# Mutating a minibinder against a fructose-family PTS IIA component

The target was the IIA component of a fructose-family PTS system from Bacillales.

Target sequence: MNYIIAAHGRYAQEVKNSCQMITGQTTNIAAVTFTEDMGVTDVLESYNAVYSPENETVIIVDIVGGTPCNAAQMFRAKYPEIKIVSGLSLGLIIPLSLGESLEGAIIGAQENIQFVELKANNSTVSDDGEEED

Starting binder: SLQKLLKEVKKLLEKAAVVIKEMQKKYKTEKEVFNIKRVVGVFETLANIYNAVLANPENKEAQKDLEEFKVFLKEFFEELFPEDGKLIQN

Backbone model:
């Protein structure tokens, strides 16, 4: 399984760098950068440059409706077996770099978006001005 | 101009809806149905970009995507209809 991660600015590259720091395993992850001077055709060219037809490919983008996502949908029109996932995060990529299933990693990433519970009143990072009711 | 581009894309989306419905009546094999889904996916992507520009005319990213889409669309249809008027069977 090959993963292409794509996002605005350096986000995809830095997610890959962080994943490498934690797992030591990113050889199946290619990062594609989208900058202000690029358009959808530049991102399509980047997808073509890293795409390998001998392996299953998943494209993971930062947000729905951005150029990386639009380009991914256009790329899939040419290579219809490709899967596209939004919500690129370190929590999503770590299990994938370790060989976990895509479906399991998506569920885990969704569950990992949560309040971090306080052990005592007024003593945690989540006390940055929010109130418990 | 952006207004001219938006008018052109709106007309294209309206025409695509009619053409897709006609293709769905005419083409019935598993491969043909699959290729119709690819066409639908392309026009859904175009519609999403179009709506993003309508919602925020200052969205330069979406405007650039909309402008570049014409080149992609031409290449995509040439792939799907390699013989004049006939949908690809592969």
């Amino acid at each position: 399984m090959n993963y292409i991660i794509a996002a605005h600015g350096r986000y995809a590259q830095e997610v890959k760098n962080s994943c490498q720091m934690i797992t030591g395993q990113t050889t199946n992850i290619a990062a594609v950068t989208f900058t202000e001077d690029m358009g959808v055709t530049d991102v399509l060219e980047s997808y073509n440059a890293v795409y390998s037809p001998e392996n299953e490919t998943v494209i993971i983008v930062d947000i729905v409706g951005g150029t990386p996502c639009n380009a991914a949908q256009m790329f899939r029109a040419k290579y219809p077996e490709i899967k596209i996932v939004s919500g690129l995060s370190l929590g999503l990529i770590i299990p994938l770099s370790l060989g976990e299933s895509l479906e399991g990693a998506i569920i885990g990433a969704q569950e990992n978006i949560q309040f971090v519970e306080l052990k005592a009143n007024n003593s945690t990072v989540s006390d940055d001005g929010e109130e418990e009711d | 101009s952006l207004q001219k581009l938006l008018k052109e894309v709106k007309k294209l989306l309206e025409k695509a809806a009619v053409v897709i419905k006609e293709m769905q009546k005419k083409y019935k094999t598993e491969k043909e149905v699959f290729n119709i889904k690819r066409v639908v996916g392309v026009f859904e992507t175009l519609a999403n970009i179009y709506n993003a520009v309508l919602a925020n005319p200052e969205n330069k990213e979406a405007q650039k995507d909309l402008e570049e889409f014409k080149v992609f669309l031409k290449e995509f249809f040439e792939e799907l209809f390699p013989e004049d008027g006939k949908l690809i069977q592969n």

All structures and binding effects were computed with a model that scored the interface, and none was measured.

## Round 1: E61->P

Binder E61, in helix 3, hydrogen-bonded to target H8 and T67 and rested against both, as well as target F34. With proline there, predicted affinity rose, and the variant became the baseline.

P61 only grazed target T67. Binder F72 gained contact with target A77, while binder K64 lost its hold on target M38. The contacts do not readily explain the gain, although proline may suit the start of a helix by restricting the backbone.

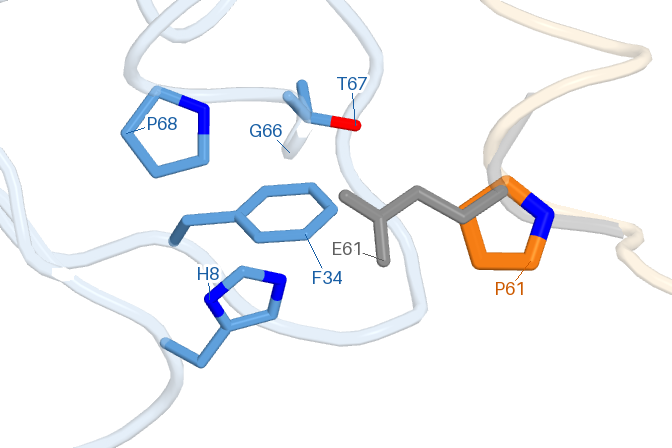
E61->P near target H8, F34 and T67, with the old side chain gray, the new one orange and target residues blue. Dashes in these pictures mark polar contacts in a single prediction; a bond that most other predictions lack is treated as absent in the text.

## Round 2: R38->V, D65->Y, F69->Y

Binder R38, in helix 2, hydrogen-bonded to the backbone of target A77. In helix 3, D65 bonded to target T67 and N70, and F69 lay against target M74. The triple mutant ranked far worse and was dropped.

It could not be placed reliably on the target. Losing polar anchors while adding bulk may have spoiled the fit, but no single mutation can be blamed.

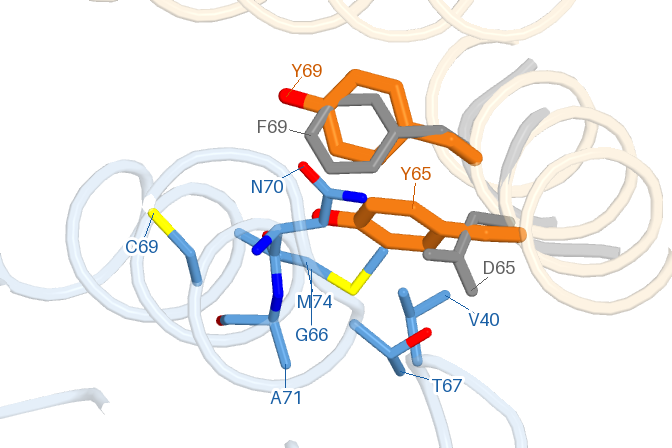
D65->Y and F69->Y, overlaid on the baseline pose near target V40, T67, N70 and M74.

## Round 3: V42->F, E68->Q, F72->I

Binder V42, in helix 2, just brushed target A77. In helix 3, E68 hydrogen-bonded to the backbone of target V40 and T41 and to the T41 side chain, while F72 covered target M74, A77 and K78. Predicted affinity fell sharply, so the baseline stayed.

F42 now reached target M74, A77 and K78, but I72 kept only M74, and Q68 held only V40. Binder R38 and F76 also lost their links to target A77. The new ring apparently could not make up for these combined losses.

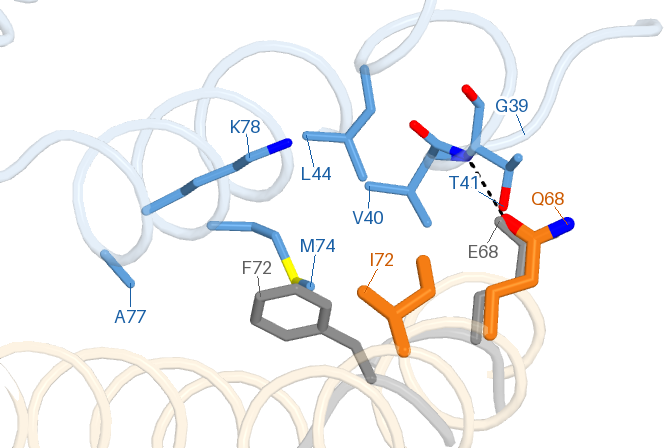
E68->Q and F72->I beside target V40, T41, M74, A77 and K78.

## Round 4: F43->Y

Binder F43, in helix 2, had no lasting contact with the target. The tyrosine variant was a better predicted binder and became the baseline, now carrying P61 and Y43.

Y43 did not engage the target either, so contacts leave the gain unexplained. The added hydroxyl might have acted on the binder's own fold.

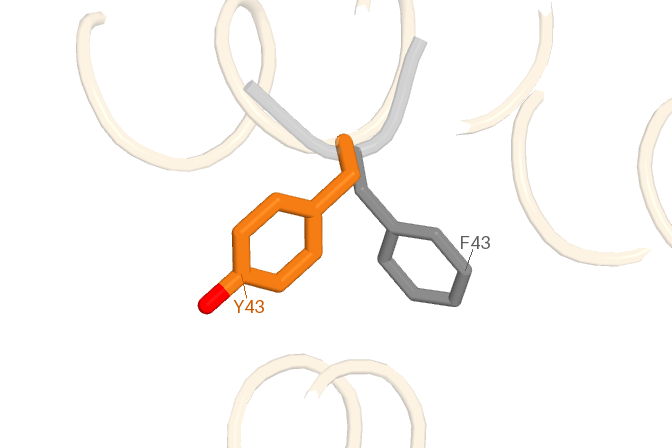
F43->Y, with no target residue near enough to draw.

## Round 5: E58->K, V71->D, L73->F

Binder E58 sat in a loop and V71 and L73 in helix 3, none in sustained contact with the target. The ranking was essentially unchanged, and the mutations were not kept.

The new residues also stayed off the target. Binder E68 gained packing against target T41, while binder F69 lost it against target V40 and N70. These positions seemed tolerant, though opposing effects could have cancelled.

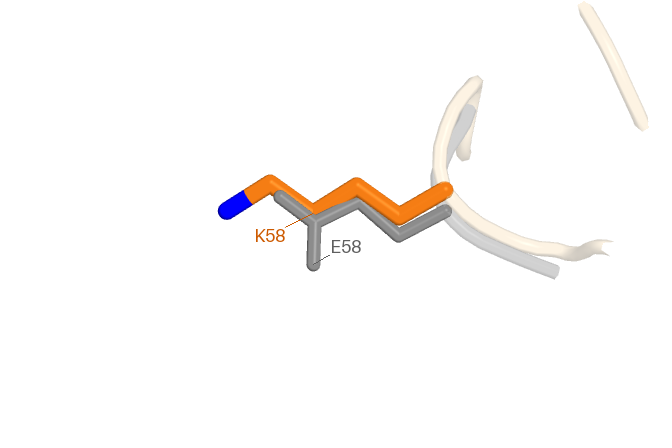
E58->K, with no target residue in drawing range.

## Round 6: L54->I

Binder L54, in helix 2, made no persistent target contact. Isoleucine left predicted affinity about level, and the baseline was retained.

I54 likewise found no partner. Moving a branch within a hydrophobic side chain probably mattered little outside the interface.

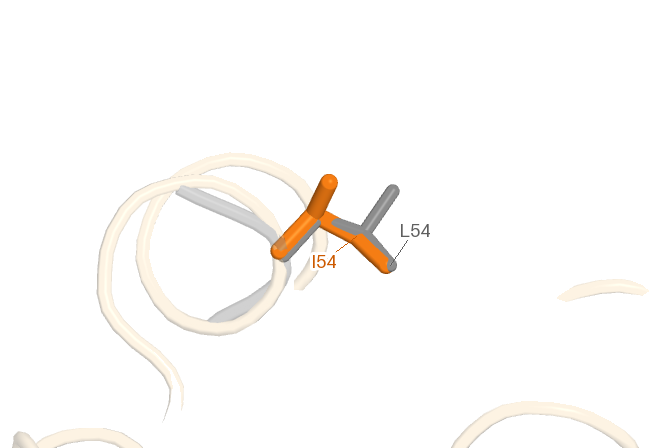
L54->I, with no target residue close enough to show.

## Round 7: V42->Y

Binder V42 made only glancing contact with target A77. The tyrosine variant was far inferior by the score and was discarded.

Y42 pressed against target Q73 and A77 and hydrogen-bonded to their backbones. Binder T45 gained a bond to target Q73, and binder P61 reached target F34. However, binder F34 and R38 both came away from target P80. As may have happened in round 3, a large ring here seems to have displaced its neighbors, so new hydrogen bonds were a poor guide to the outcome.

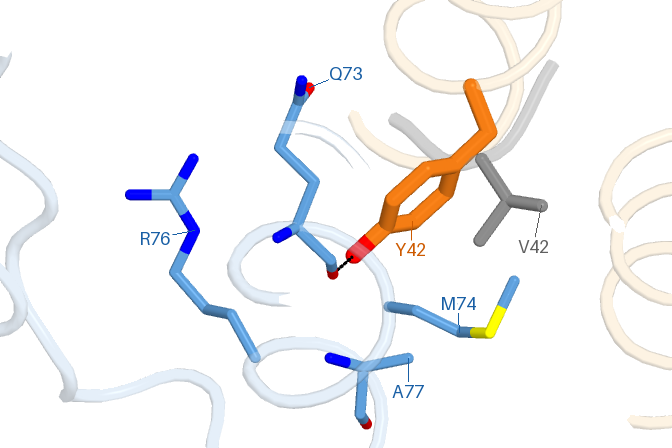
V42->Y beside target Q73, M74, R76 and A77.

## Round 8: R38->Y

Binder R38 bonded to the backbone of target A77 and leaned on target P80. Tyrosine made a much poorer predicted binder, so arginine stayed.

Y38 touched target A77 and K78, without the hydrogen bond or the P80 contact. Binder F72 lost target A77, while binder F76 gained target M74. A rigid ring probably could not mimic arginine, which offers hydrogen-bond donors at the end of a long, flexible stem.

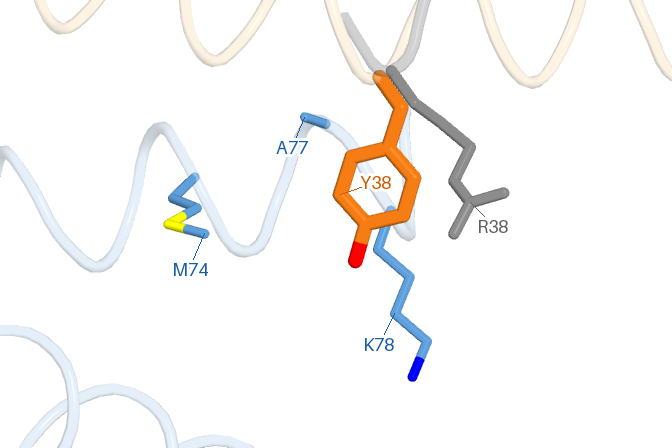
R38->Y near target M74, A77 and K78, with the old binder overlaid on the new pose.

## Round 9: F72->V

Binder F72 spanned target M74 and A77 from helix 3. With valine, the design ranked worse and was set aside.

V72 retained only target M74. Binder V42 and F76 also met that methionine, and binder T45 bonded to target Q73. These adjustments apparently did not replace the ring's broad hydrophobic cover of the target helix.

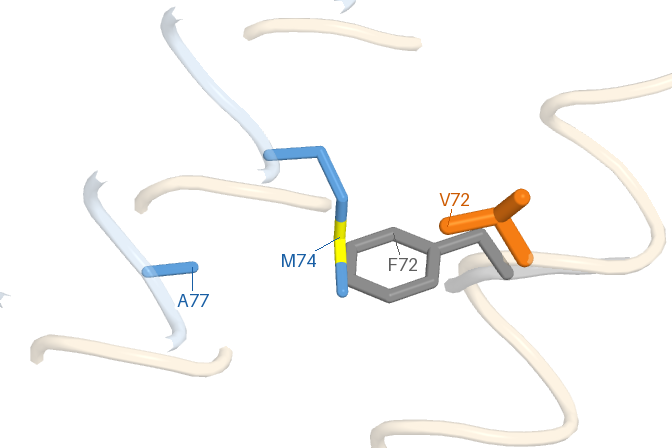
F72->V next to target M74 and A77.

## Round 10: F69->P

Binder F69, midway along helix 3, nestled against target V40, N70 and M74. Predicted affinity fell steeply with proline, and the baseline held.

No dependable bound arrangement emerged. Proline removed the ring and, lacking a backbone NH, probably disrupted the helix. That missing NH matters much less at a helix's beginning, where binder P61 sat.

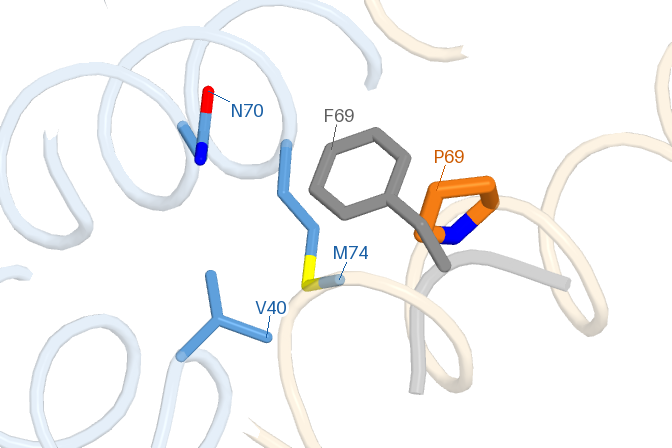
F69->P, superimposed on the baseline pose near target V40, N70 and M74.

## Round 11: F76->D

Binder F76, further along helix 3, rested on target A77. The aspartate variant ranked far worse and was not kept.

D76 had no stable target contact, and binder F69 lost target V40 and N70. Binder K64 traded target G39 for a backbone bond to target M38, while binder F72 reached target L44. A short, charged side chain was probably a poor partner for alanine's nonpolar methyl group.

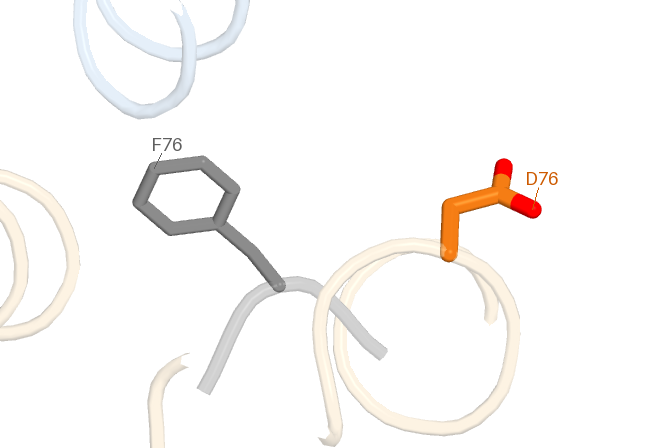
F76->D, with the old binder overlaid on the new pose and no target residue near enough to draw.

## Round 12: I49->L

Binder I49, in helix 2, sat against target N70. Leucine was inferior by the score, so isoleucine remained.

L49 still touched target N70, and the contacts do not account for the difference. Isoleucine's branch near the backbone may simply have fitted better.

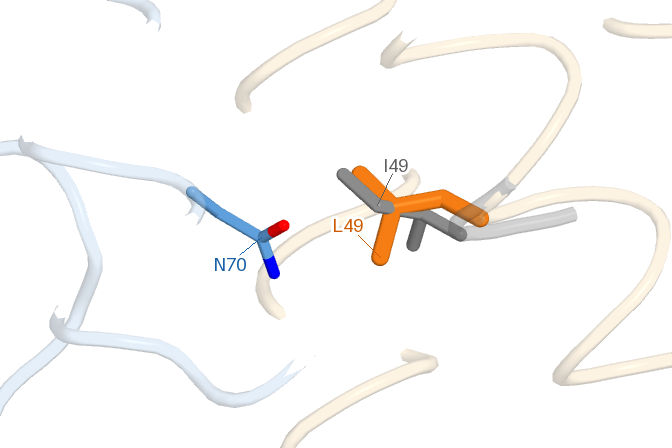
I49->L beside target N70.

## Round 13: F34->V, E68->Y, F69->R

Binder F34, in helix 2, lay on target P80. Binder E68 bonded to target V40 and T41, and binder F69 contacted target V40, N70 and M74. The combination was a far poorer predicted binder and was dropped.

Its position on the target was too uncertain to assign contacts. Shrinking one hydrophobic residue, removing a carboxylate and putting a charge beside nonpolar groups could each have contributed.

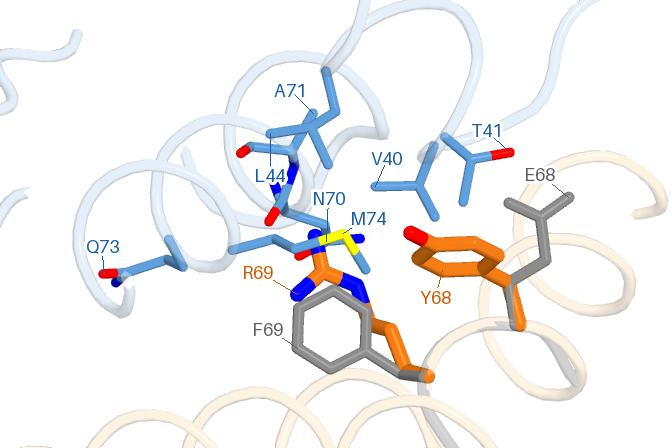
E68->Y and F69->R, placed on the baseline pose near target V40, T41, N70 and M74.

## Round 14: R38->K, V42->A, F76->Y

All three binder residues met target A77: R38 through a backbone hydrogen bond, V42 marginally and F76 through its ring. Predicted affinity fell a long way, leaving the baseline in place.

K38 kept target P80 but lost the bond, and A42 remained marginal. Y76 bonded to the backbone of target A77 and touched target A77 and K78. Elsewhere, binder K64 lost target G39, and binder F69 lost target V40 and N70. Together, these conservative changes may have shifted the binder, but their separate effects are unknown.

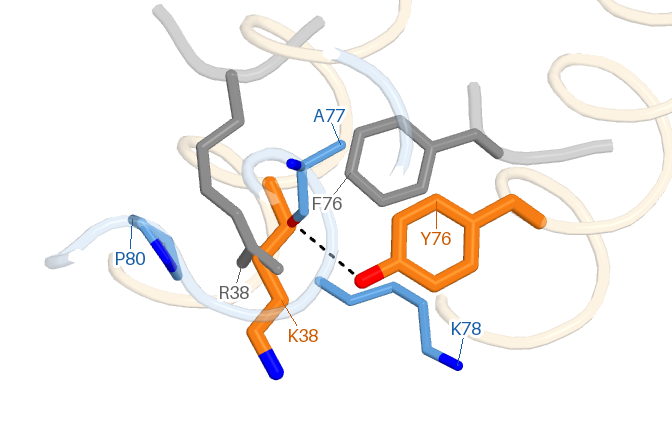
R38->K and F76->Y around target A77, K78 and P80.

## Round 15: E68->W

Binder E68 lay against target G39 and V40, bonding to the V40 and T41 backbone and the T41 hydroxyl. Tryptophan ranked far worse and was discarded.

W68 touched target V40 and T41 but formed none of those bonds. Binder K64 lost target G39 and binder F69 lost target V40, although binder P61 gained target F34. Target V40 and T41 begin a helix, where exposed backbone NH groups welcome a carboxylate. Glutamate probably capped that helix in a way an indole could not.

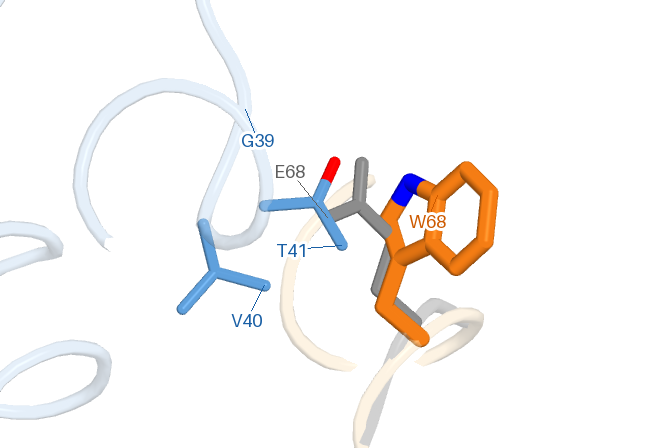
E68->W beside target G39, V40 and T41.

## Round 16: R38->V, P61->I, K64->L

Binder R38 engaged target A77 and P80. In helix 3, P61 skimmed target F34 and T67, and K64 lay along target loop residues M38 and G39. The variant was inferior by the score and was not carried forward.

V38 touched target A77 and P80 without a hydrogen bond, I61 met target F34, and L64 kept only target G39. Binder F69 lost target V40. The added hydrophobic contact seemingly did not repay the losses, though no mutation was isolated.

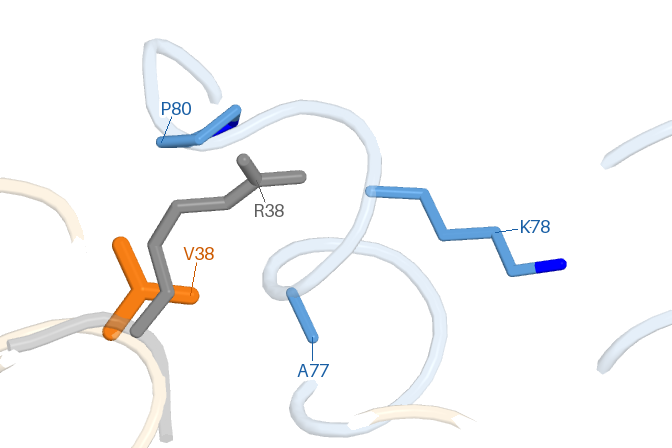
R38->V near target A77, K78 and P80.

## Round 17: F76->L

The ring of binder F76 contacted target A77. With leucine, predicted affinity fell markedly, and phenylalanine was retained.

L76 scarcely reached target A77. Read alongside round 11, this suggests that the position needed phenylalanine's reach or flat shape as well as its hydrophobicity.

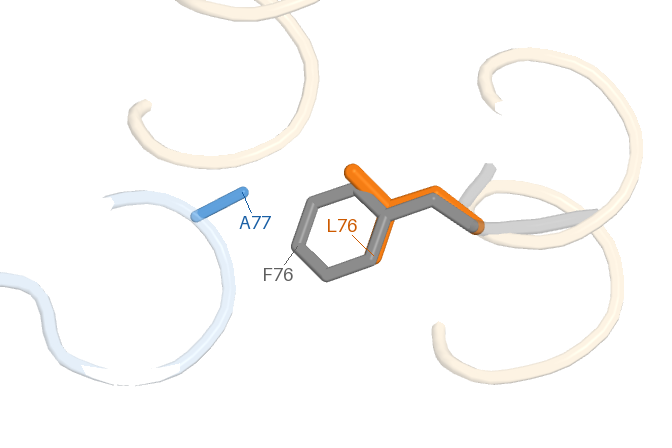
F76->L next to target A77.

## Round 18: F34->L, K64->L, F76->L

Binder F34 touched target P80, binder K64 target M38 and G39, and binder F76 target A77. The three leucines made a poorer predicted binder, and the baseline stood.

L34 kept target P80, L64 held only target G39, and L76 again hardly met target A77. Binder E68 lost its bond to the target T41 side chain. The decline was smaller than with F76->L alone, so the other mutations may have partly compensated, but the contacts do not show how.

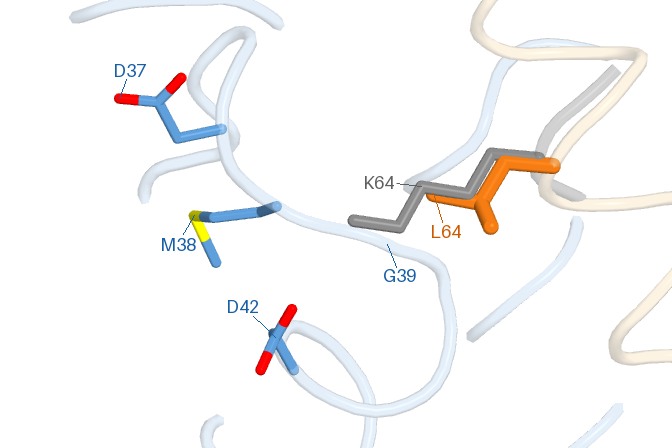
K64->L beside target D37, M38, G39 and D42.

## Round 19: T45->V, F69->Y, E78->Q

Binder T45, in helix 2, sat against target N70 and Q73. In helix 3, F69 contacted target V40, N70 and M74, while E78 had no regular partner. This variant was superior by the score and became the baseline.

V45 preserved threonine's contacts, and Q78 stayed off the target. Y69 kept the ring's packing and added hydrogen bonds to the backbone of target N70 and M74. Those bonds are a plausible reason for the gain, but the credit belongs to the set. F69->Y was never tested alone and had ranked far worse in different company in round 2.

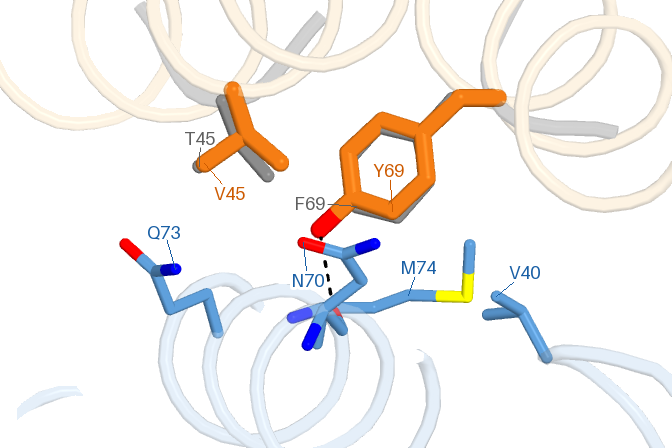
F69->Y and T45->V among target V40, N70, Q73 and M74.

## The final design and what the predictions favor

The round 19 design was the best overall, carrying F43->Y, T45->V, E61->P, F69->Y and E78->Q. It ranked far better than the start, and its interface was predicted with confidence.

Final binder: SLQKLLKEVKKLLEKAAVVIKEMQKKYKTEKEVFNIKRVVGVYEVLANIYNAVLANPENKPAQKDLEEYKVFLKEFFQELFPEDGKLIQN

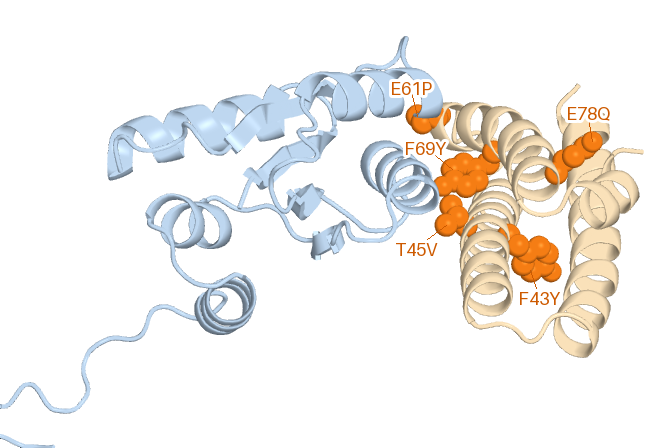
The whole final complex, with the target pale blue, the binder pale orange and side chains that differ from the start as orange spheres.

The predictions favored a binder whose helix 3 paired polar anchors with aromatic packing. Glutamate at binder position 68 held target V40 and T41. Nearby, binder D65 bonded to target T67 and N70, and binder K64 followed the target loop from D37 to G39, though neither was mutated alone. The preferred rings were tyrosine or phenylalanine at 69 and phenylalanine at 72 and 76, together covering target M74 and A77.

On binder helix 2, the predictions favored arginine at 38 for the backbone of target A77, a compact valine at 42 and isoleucine at 49 against target N70. A hydrophobic residue at 34 met target P80, and valine or threonine fitted at 45. Proline at 61 and tyrosine at 43 helped with little or no target contact.

The predictions argued against bulky rings at binder positions 38, 42 and 68, smaller side chains at 72 and 76, a negative charge at 76, and proline in the middle of helix 3.